User: The target is the Vitellogenin domain-containing protein from Bacteria, possibly one domain of it, and the binder is a 94-residue minibinder. Every structure and every binding effect discussed here is a computational prediction, not a measurement.
Target sequence: MYNYISIQPYKIQQNQYIPCQLPQGNRNYTIVDKNKVDHFVSQKEAALPYLTDILIHSNNETQIVETLHIVNSMLDNGVKGIEKMYPVLSRFNNTTSPNIQTYLAGIYRKTQVPDAFGPLIKMLIQNSIRPQTSNFDPNEEIGGAILSYISDRFKNQPQK
Starting binder, the first template: MKKIFGFLGEDEKERYEEAEAINAILTKANAIIKKKKGKSLIERLEKPSKNPVEEIIEELGNDEEILEEIREEYKGIDPAREKIIERLLELLRS

Predicted complex (target, then binder):
């Protein structure tokens, strides 16, 4: 497996900056170091064991959210194999953290792992019966993920 | 983010309203299913399934009583949300 997953000592580059591809609008997302994201994206599938190890062992919400954000960015850049992380990702299916829920839903939306559909529905319903006081609503991303699963099911072009 | 379902909502506000519509539908369906069948939608989703998306869609789409109860719950409250809910219910019935 990938023994070199410990962080490579960089690059001489001045950490080119590319605007982080955050979703627009009603979502609040943690700002992530663009250079760190690019580093993991450039390693592609080789980074997955390292990121997986973080998700298995971490109890630090900031670290978990950062890692899930990196995984989302890797999906946006075509990195393969992330659907195989579902057993590890499912550890977070019962979280009440809005940030974790949001990024987790993004991963499920993009990987379409069938086993994640039930957990998405459960998260959305349970959030709806709790008082909400956060600056953002994770149900926006969770609902979008659920709709993405349903839409993939209806390939005959439902009317709009 | 890519467009969901091809709904008319192309800006973030309309996508938010689509997500709220699915929230309303699933929340109501969960309550109705528990009342009528003794087990909520959440309780059914906790068991493993090879085709969980298809099973849920068929469960909801094949029970006209549940779909009609949902439609009546939201009729006349908010025209924009009602339109989204009607469209989503139509998709579930297929």
């Amino acid at each position: 497996m990938y023994n070199y997953i410990s962080i490579q000592p960089y690059k001489i580059q001045q950490n080119q900056y590319i605007p982080c591809q955050l979703p627009q609008g009603n979502r609040n997302y943690t700002i992530v170091d663009k250079n760190k994201v690019d580093h993991f994206v450039s390693q592609k599938e080789a980074a997955l064991p390292y990121l997986t190890d973080i998700l298995i062992h971490s109890n630090n919400e900031t670290q978990i959210v950062e890692t899930l954000h990196i995984v989302n960015s890797m999906l946006d850049n075509g990195v393969k194999g992330i659907e195989k992380m579902y057993p590890v990702l499912s550890r977070f299916n019962n979280t009440t953290s809005p940030n974790i829920q949001t990024y987790l839903a993004g991963i499920y939306r993009k990987t379409q792992v069938p086993d994640a559909f039930g957990p998405l529905i459960k998260m959305l319903i349970q959030n709806s019966i709790r008082p909400q006081t956060s600056n953002f609503d994770p149900n926006e991303e969770i609902g979008g993920a659920i709709l993405s699963y349903i839409s993939d099911r209806f390939k005959n072009q439902p009317q709009k | 983010m890519k467009k969901i379902f091809g709904f008319l909502g192309e800006d973030e506000k309309e996508r938010y309203e689509e997500a709220e519509a699915i929230n309303a539908i699933l929340t109501k369906a969960n309550a109705i299913i528990k009342k009528k069948k003794g087990k909520s939608l959440i309780e059914r989703l906790e068991k493993p399934s090879k085709n969980p998306v298809e099973e849920i869609i068929e469960e909801l789409g094949n029970d006209e009583e549940i779909l009609e109860e949902i439609r009546e719950e939201y009729k006349g409250i908010d025209p924009a949300r009602e339109k989204i809910i009607e469209r989503l219910l139509e998709l579930l019935r297929s």
What does p.Leu45Gln do, in the binder's second helix?

Model: The candidate ranks lower, so the template stays. Leu45 packs against the target's Gly118 and Ile121, whereas the model finds no reliable placement for the glutamine variant. A likely reason is polarity: glutamine is a poor match for a nonpolar contact with Ile121.

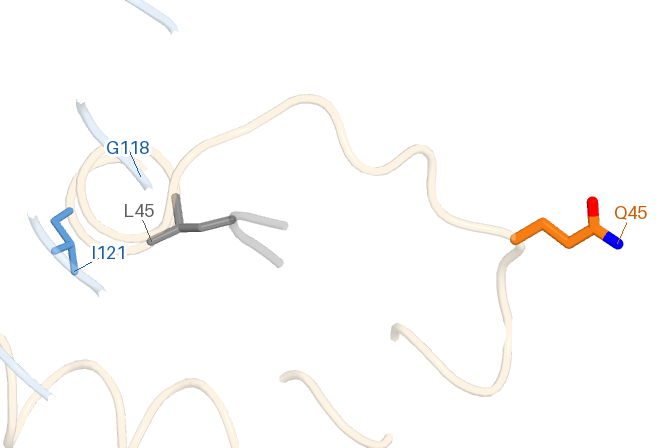
Close-up of p.Leu45Gln laid onto the template's pose, with the old side chain gray, the new one orange, and the target's Gly118 and Ile121 blue. Only one of the repeated predictions is pictured each time, with dashes for its possible hydrogen bonds; the discussion ignores those that don't recur across predictions.

User: What about p.Glu54Leu, in helix 3?

Model: This one also ranks lower and is not carried forward. In the template, binder Glu54 forms a salt bridge with the target's Arg153. Leucine has no charge to offer that arginine, which probably matters here, and the candidate's predicted pose is not dependable.

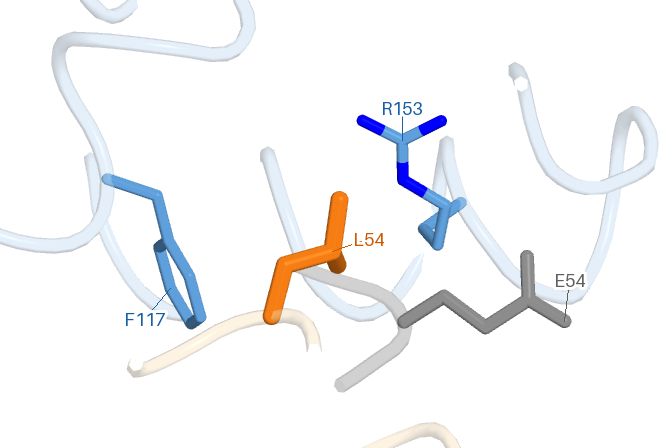
Close-up of p.Glu54Leu, with the target's Phe117 and Arg153.

User: And p.Ala19Asp, in helix 1?

Model: It ranks lower, leaving the template unchanged. Ala19 is a small residue resting against the target's Glu140 and Gly143. Aspartate brings a negative charge close to Glu140, so repulsion is a plausible cause. No trustworthy pose emerges to show where the new side chain would go.

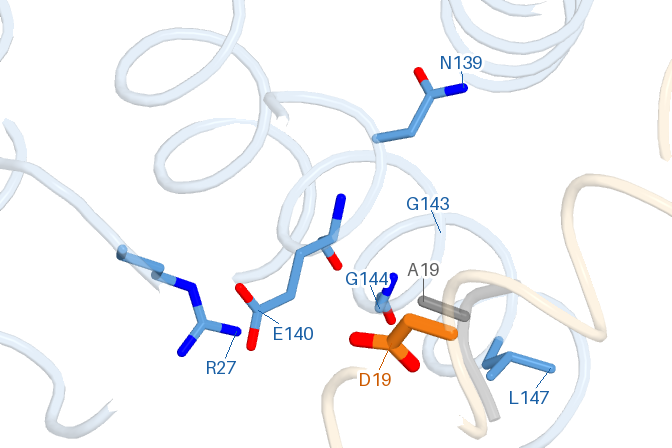
Close-up of p.Ala19Asp laid onto the template's pose, with target residues including Glu140, Gly143 and Leu147.

User: Next is p.Ile4Glu, in the loop near the binder's start. How does it fare?

Model: The prediction places it lower, and the template is kept. Ile4 has no steady contact with the target, so no lost contact accounts for the result. The mutation swaps a nonpolar side chain for a charged one, but the model gives no firm pose from which to judge the effect.

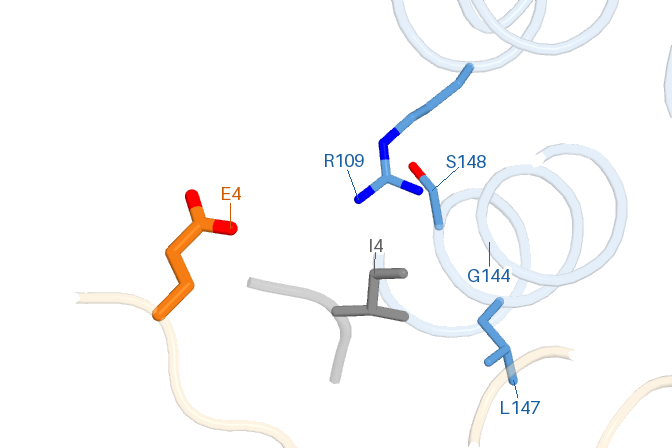
Close-up of p.Ile4Glu laid onto the template's pose, with the target's Arg109, Gly144, Leu147 and Ser148.

User: Does p.Glu18Asp, in helix 1, change much? The charge is the same.

Model: Even so, the candidate ranks lower, and the template stands. Glu18 only grazes the target's Leu147. Aspartate is shorter with the same charge, but so slight a contact doesn't explain the drop, and the variant's pose is uncertain.

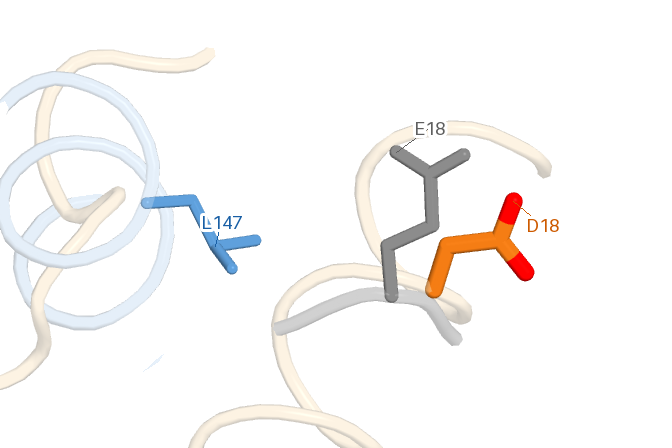
Close-up of p.Glu18Asp laid onto the template's pose, with the target's Leu147.

User: How about p.Ile42Phe, in helix 2?

Model: It ranks lower and is set aside. Ile42 packs against the target's Lys122 and Ile125. Phenylalanine is also nonpolar but is larger and aromatic, so its bulk may suit this spot less well. That remains a guess, because the model doesn't settle on a clear pose.

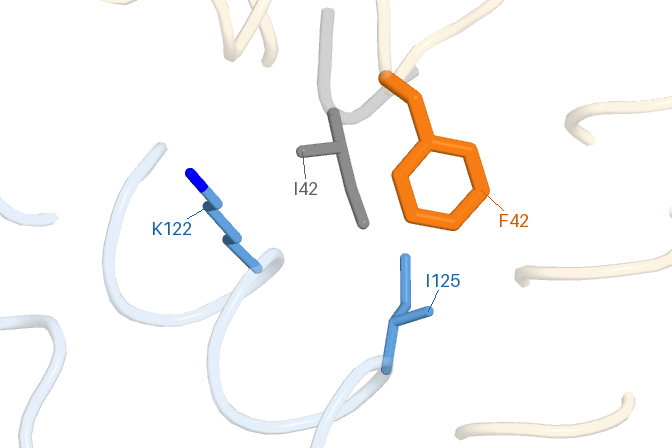
Close-up of p.Ile42Phe, with the target's Lys122 and Ile125.

User: Back at helix 3, what does p.Glu54Tyr do?

Model: This candidate ranks lower too, so glutamate stays in the template. Glu54 pairs its negative charge with the target's Arg153. Tyrosine is polar but normally uncharged, so the salt bridge cannot persist, a loss that probably contributes. Its own contacts can't be read with confidence.

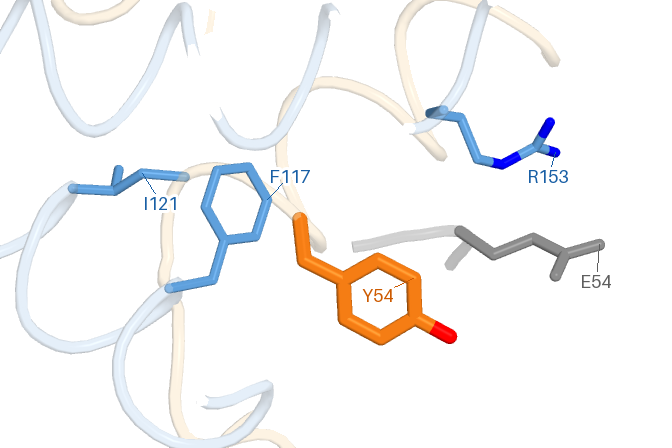
Close-up of p.Glu54Tyr laid onto the template's pose, with the target's Phe117, Ile121 and Arg153.

User: And p.Asn30Phe, towards the end of helix 1?

Model: The candidate ranks lower, and Asn30 is retained. That asparagine packs on the target's Ile125. A nonpolar phenylalanine might seem suited to an isoleucine, but it is much larger, and size may be the difficulty. The prediction offers no well-defined pose to confirm that.

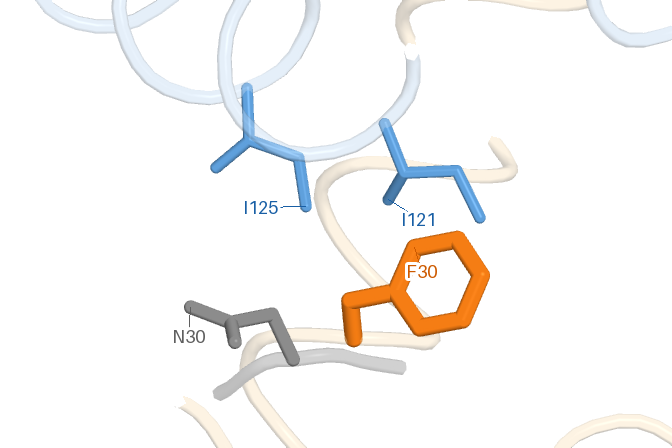
Close-up of p.Asn30Phe laid onto the template's pose, with the target's Ile121 and Ile125.

User: What happens with p.Glu54Phe?

Model: It ranks lower, and the template again keeps Glu54. As with leucine and tyrosine at this position, the replacement lacks the negative charge that meets the target's Arg153. Losing that charge is the reason that fits all three variants, though none has a pose clear enough to prove it.

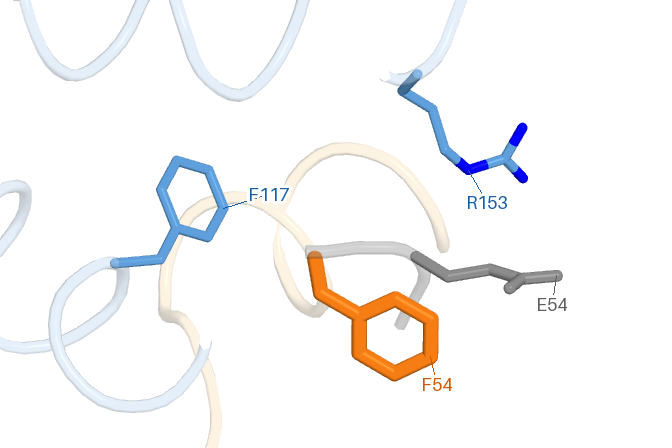
Close-up of p.Glu54Phe laid onto the template's pose, with the target's Phe117 and Arg153.

User: In the middle of helix 1, what does p.Asn23Ser do?

Model: It ranks far higher and becomes the new template. Asn23 packs on the target's Leu124 and hydrogen-bonds to Ser128; Ser23 does both as well. The pose shifts, and binder Thr27 now packs on Ser128. Serine's smaller size may allow that closer fit, but these contacts alone hardly explain so large a gain.

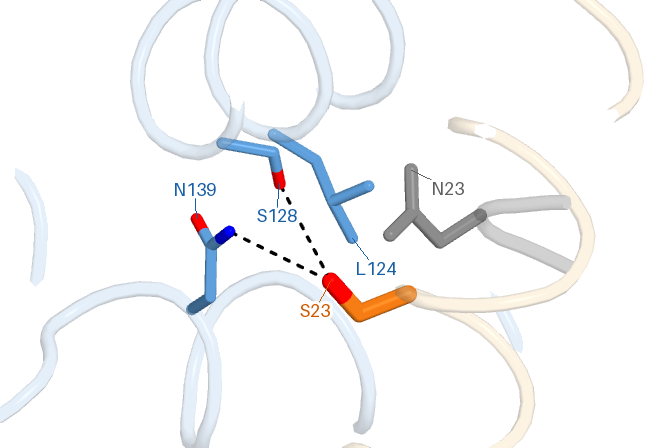
Close-up of p.Asn23Ser, with the target's Leu124, Ser128 and Asn139.

User: On that template, what does p.Leu45Ala do?

Model: The candidate ranks higher, and Ala45 is carried forward. Like Leu45, it packs on the target's Gly118 and Ile121. The pose moves: binder Phe7 reaches Ser151, Glu46 packs on Lys122 and Pro52 meets Pro114, while Leu91 loses Ile150. Alanine is smaller yet still nonpolar, which may let the surfaces settle better.

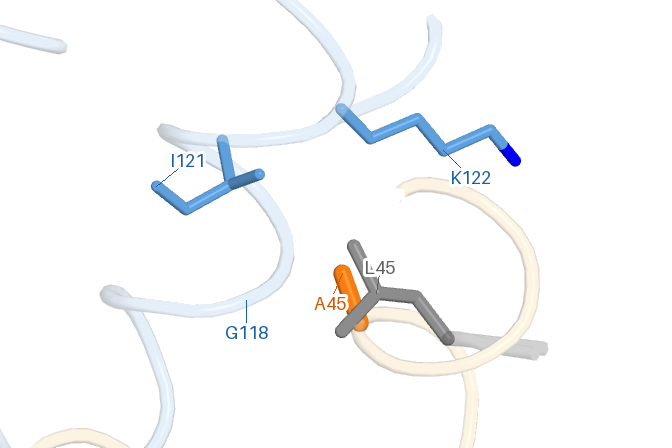
Close-up of p.Leu45Ala, with the target's Gly118, Ile121 and Lys122.

User: Then p.Tyr16Glu, in helix 1?

Model: That ranks lower, so Tyr16 remains. The tyrosine packs on the target's Glu140, but glutamate sets a second negative charge beside it. Repulsion is the likely problem. Elsewhere, binder Val53 also loses its contact with Arg153.

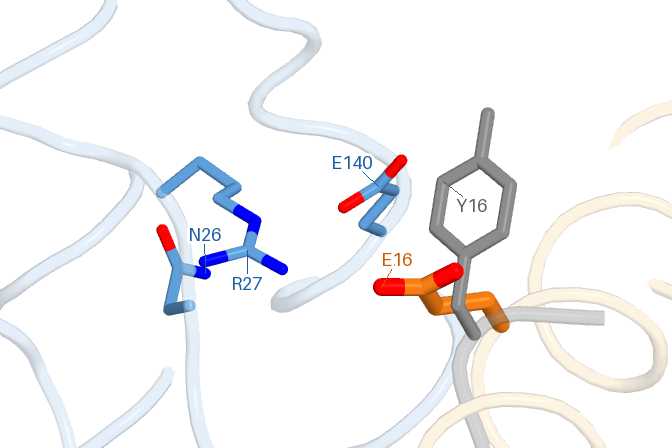
Close-up of p.Tyr16Glu, with the target's Asn26, Arg27 and Glu140.

User: How does p.Leu41Tyr do, in helix 2?

Model: Far lower in the ranking, and the template is unchanged. Leu41 packs on the target's Ile125, a nonpolar pairing. Tyrosine is bulkier and carries a polar group, either of which could disturb it. The model gives no convincing pose to tell them apart.

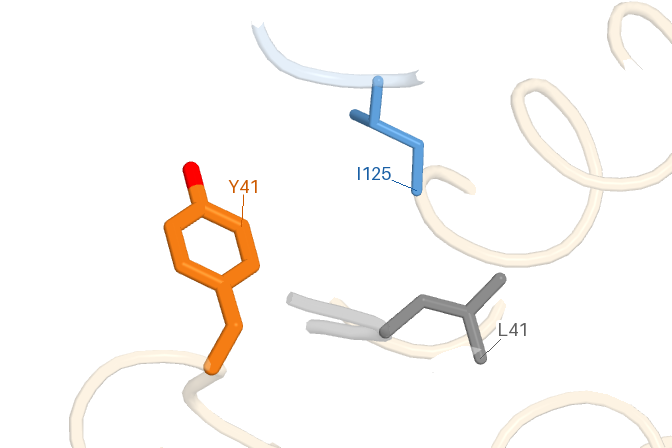
Close-up of p.Leu41Tyr laid onto the template's pose, with the target's Ile125.

User: And p.Thr27Phe, in helix 1?

Model: The candidate ranks about level with the template and is not adopted. Thr27 hydrogen-bonds to and packs on the target's Ser128; Phe27 gives that up and packs on Tyr17 and Ile129 instead. As the pose shifts, binder Arg15 gains a salt bridge with Glu140 but comes near the like-charged Arg27, Tyr16 touches Cys20, and Phe7 leaves Ser151. Gains and losses may roughly cancel.

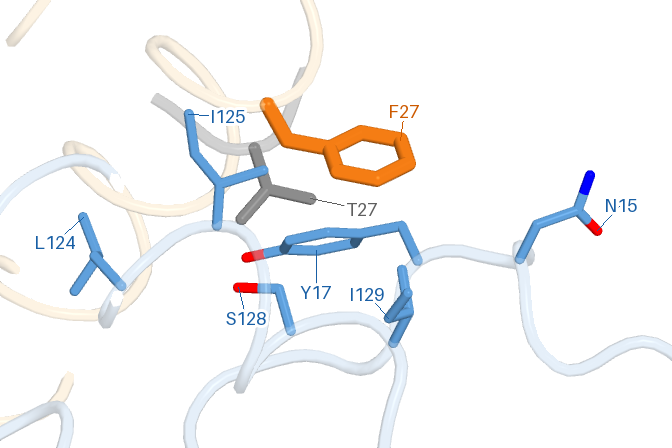
Close-up of p.Thr27Phe, with target residues including Tyr17, Ser128 and Ile129.

User: What about a smaller residue at position 30, p.Asn30Ser?

Model: It ranks far lower, and Asn30 stays. Serine is shorter, and only a faint contact with the target's Ile125 remains. The pose also shifts, and binder Phe7 loses Ser151. With phenylalanine also ranking lower here, a side chain of about asparagine's size seems to suit the spot.

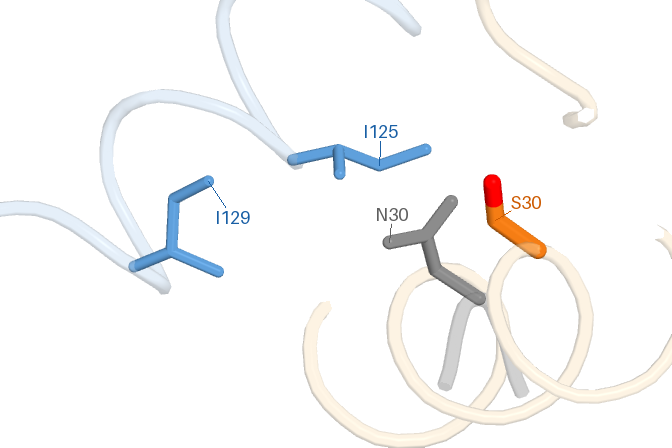
Close-up of p.Asn30Ser, with the target's Ile125 and Ile129.

User: And a mild change at position 41, p.Leu41Val?

Model: Mild as it looks, the candidate ranks far lower, and Leu41 is kept. Valine is nonpolar like leucine but smaller, so it may fill the space against the target's Ile125 less well. Since tyrosine fares badly too, leucine's size appears to matter, although valine's pose is also unreliable.

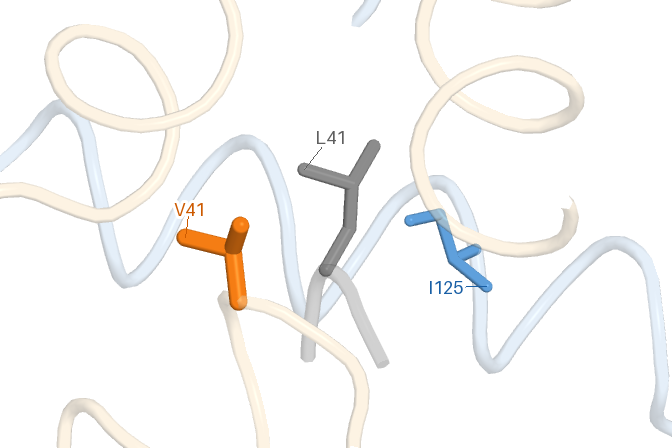
Close-up of p.Leu41Val laid onto the template's pose, with the target's Ile125.

User: In the loop before helix 1, what does p.Phe5Leu do?

Model: It ranks higher and becomes the template. Phe5 has no steady contact with the target, and Leu5 merely brushes Ser151. The pose shifts, however, and binder Leu8 now packs on Gly144. The smaller side chain may ease that adjustment, but the contacts give only a partial explanation.

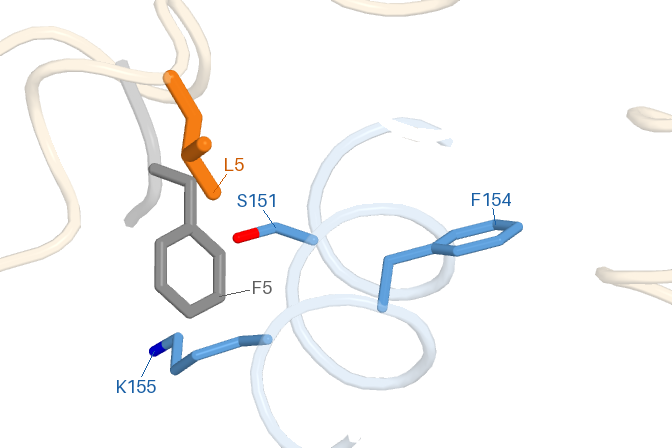
Close-up of p.Phe5Leu, with the target's Ser151, Phe154 and Lys155.

User: And p.Pro52Met, in helix 3?

Model: This ranks lower, so Pro52 stays. The proline packs on the target's Pro114 and Phe117; methionine keeps Phe117 but loses Pro114. That lost contact is the simplest explanation. Methionine is nonpolar too, so polarity is an unlikely cause.

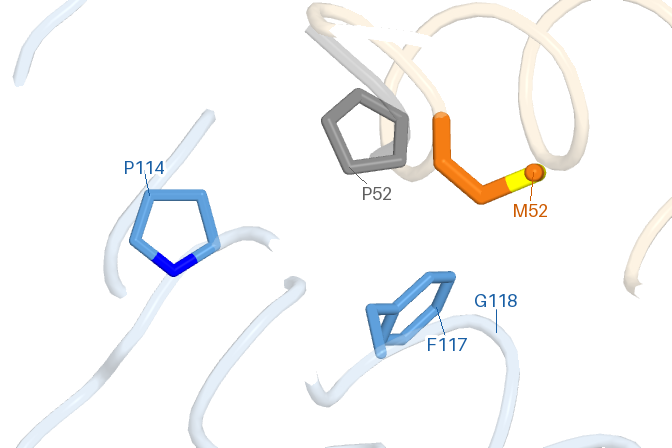
Close-up of p.Pro52Met, with the target's Pro114, Phe117 and Gly118.

User: Which design ends up best overall?

Model: The template carrying p.Phe5Leu + p.Asn23Ser + p.Leu45Ala, which ranks far higher than the starting design.
Final binder sequence: MKKILGFLGEDEKERYEEAEAISAILTKANAIIKKKKGKSLIERAEKPSKNPVEEIIEELGNDEEILEEIREEYKGIDPAREKIIERLLELLRS

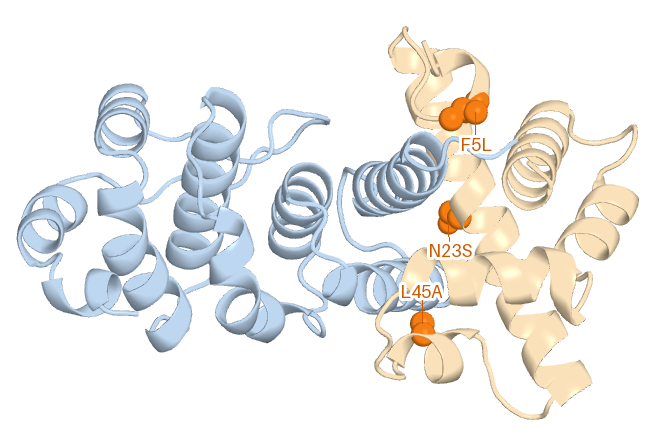
The whole final complex, with the target pale blue, the binder pale orange, and the side chains that differ from the start shown as orange spheres.

User: So what does this target want from a binder?

Model: The predictions favor a mostly nonpolar surface with a few well-placed polar and charged residues. In helix 2, Leu41 and Ile42 cover the target's Ile125, and neither tolerates the replacements tried. Position 45, facing Gly118 and Ile121, favors small, nonpolar alanine over leucine, while glutamine ranks below leucine. In helix 3, Pro52 spans Pro114 and Phe117, and Val53 and Ile56 add nonpolar contacts that were not tested by mutation.

Charge needs to match its surroundings. Glu54 suits Arg153, and all three uncharged replacements rank lower. Glu46 pairs with Lys122, though it was never varied. Near Glu140, avoid adding negative charge: both p.Ala19Asp and p.Tyr16Glu rank lower.

Along helix 1, the predictions favor a small, polar serine at position 23, by Leu124 and Ser128, and asparagine at position 30, by Ile125. Position 27 is more forgiving, since threonine and phenylalanine rank about equally. In the first loop, leucine is favored at position 5, and p.Ile4Glu is best avoided, though direct contacts explain neither result well. Even a subtle change such as p.Glu18Asp can rank lower, so similar chemistry alone is no guarantee.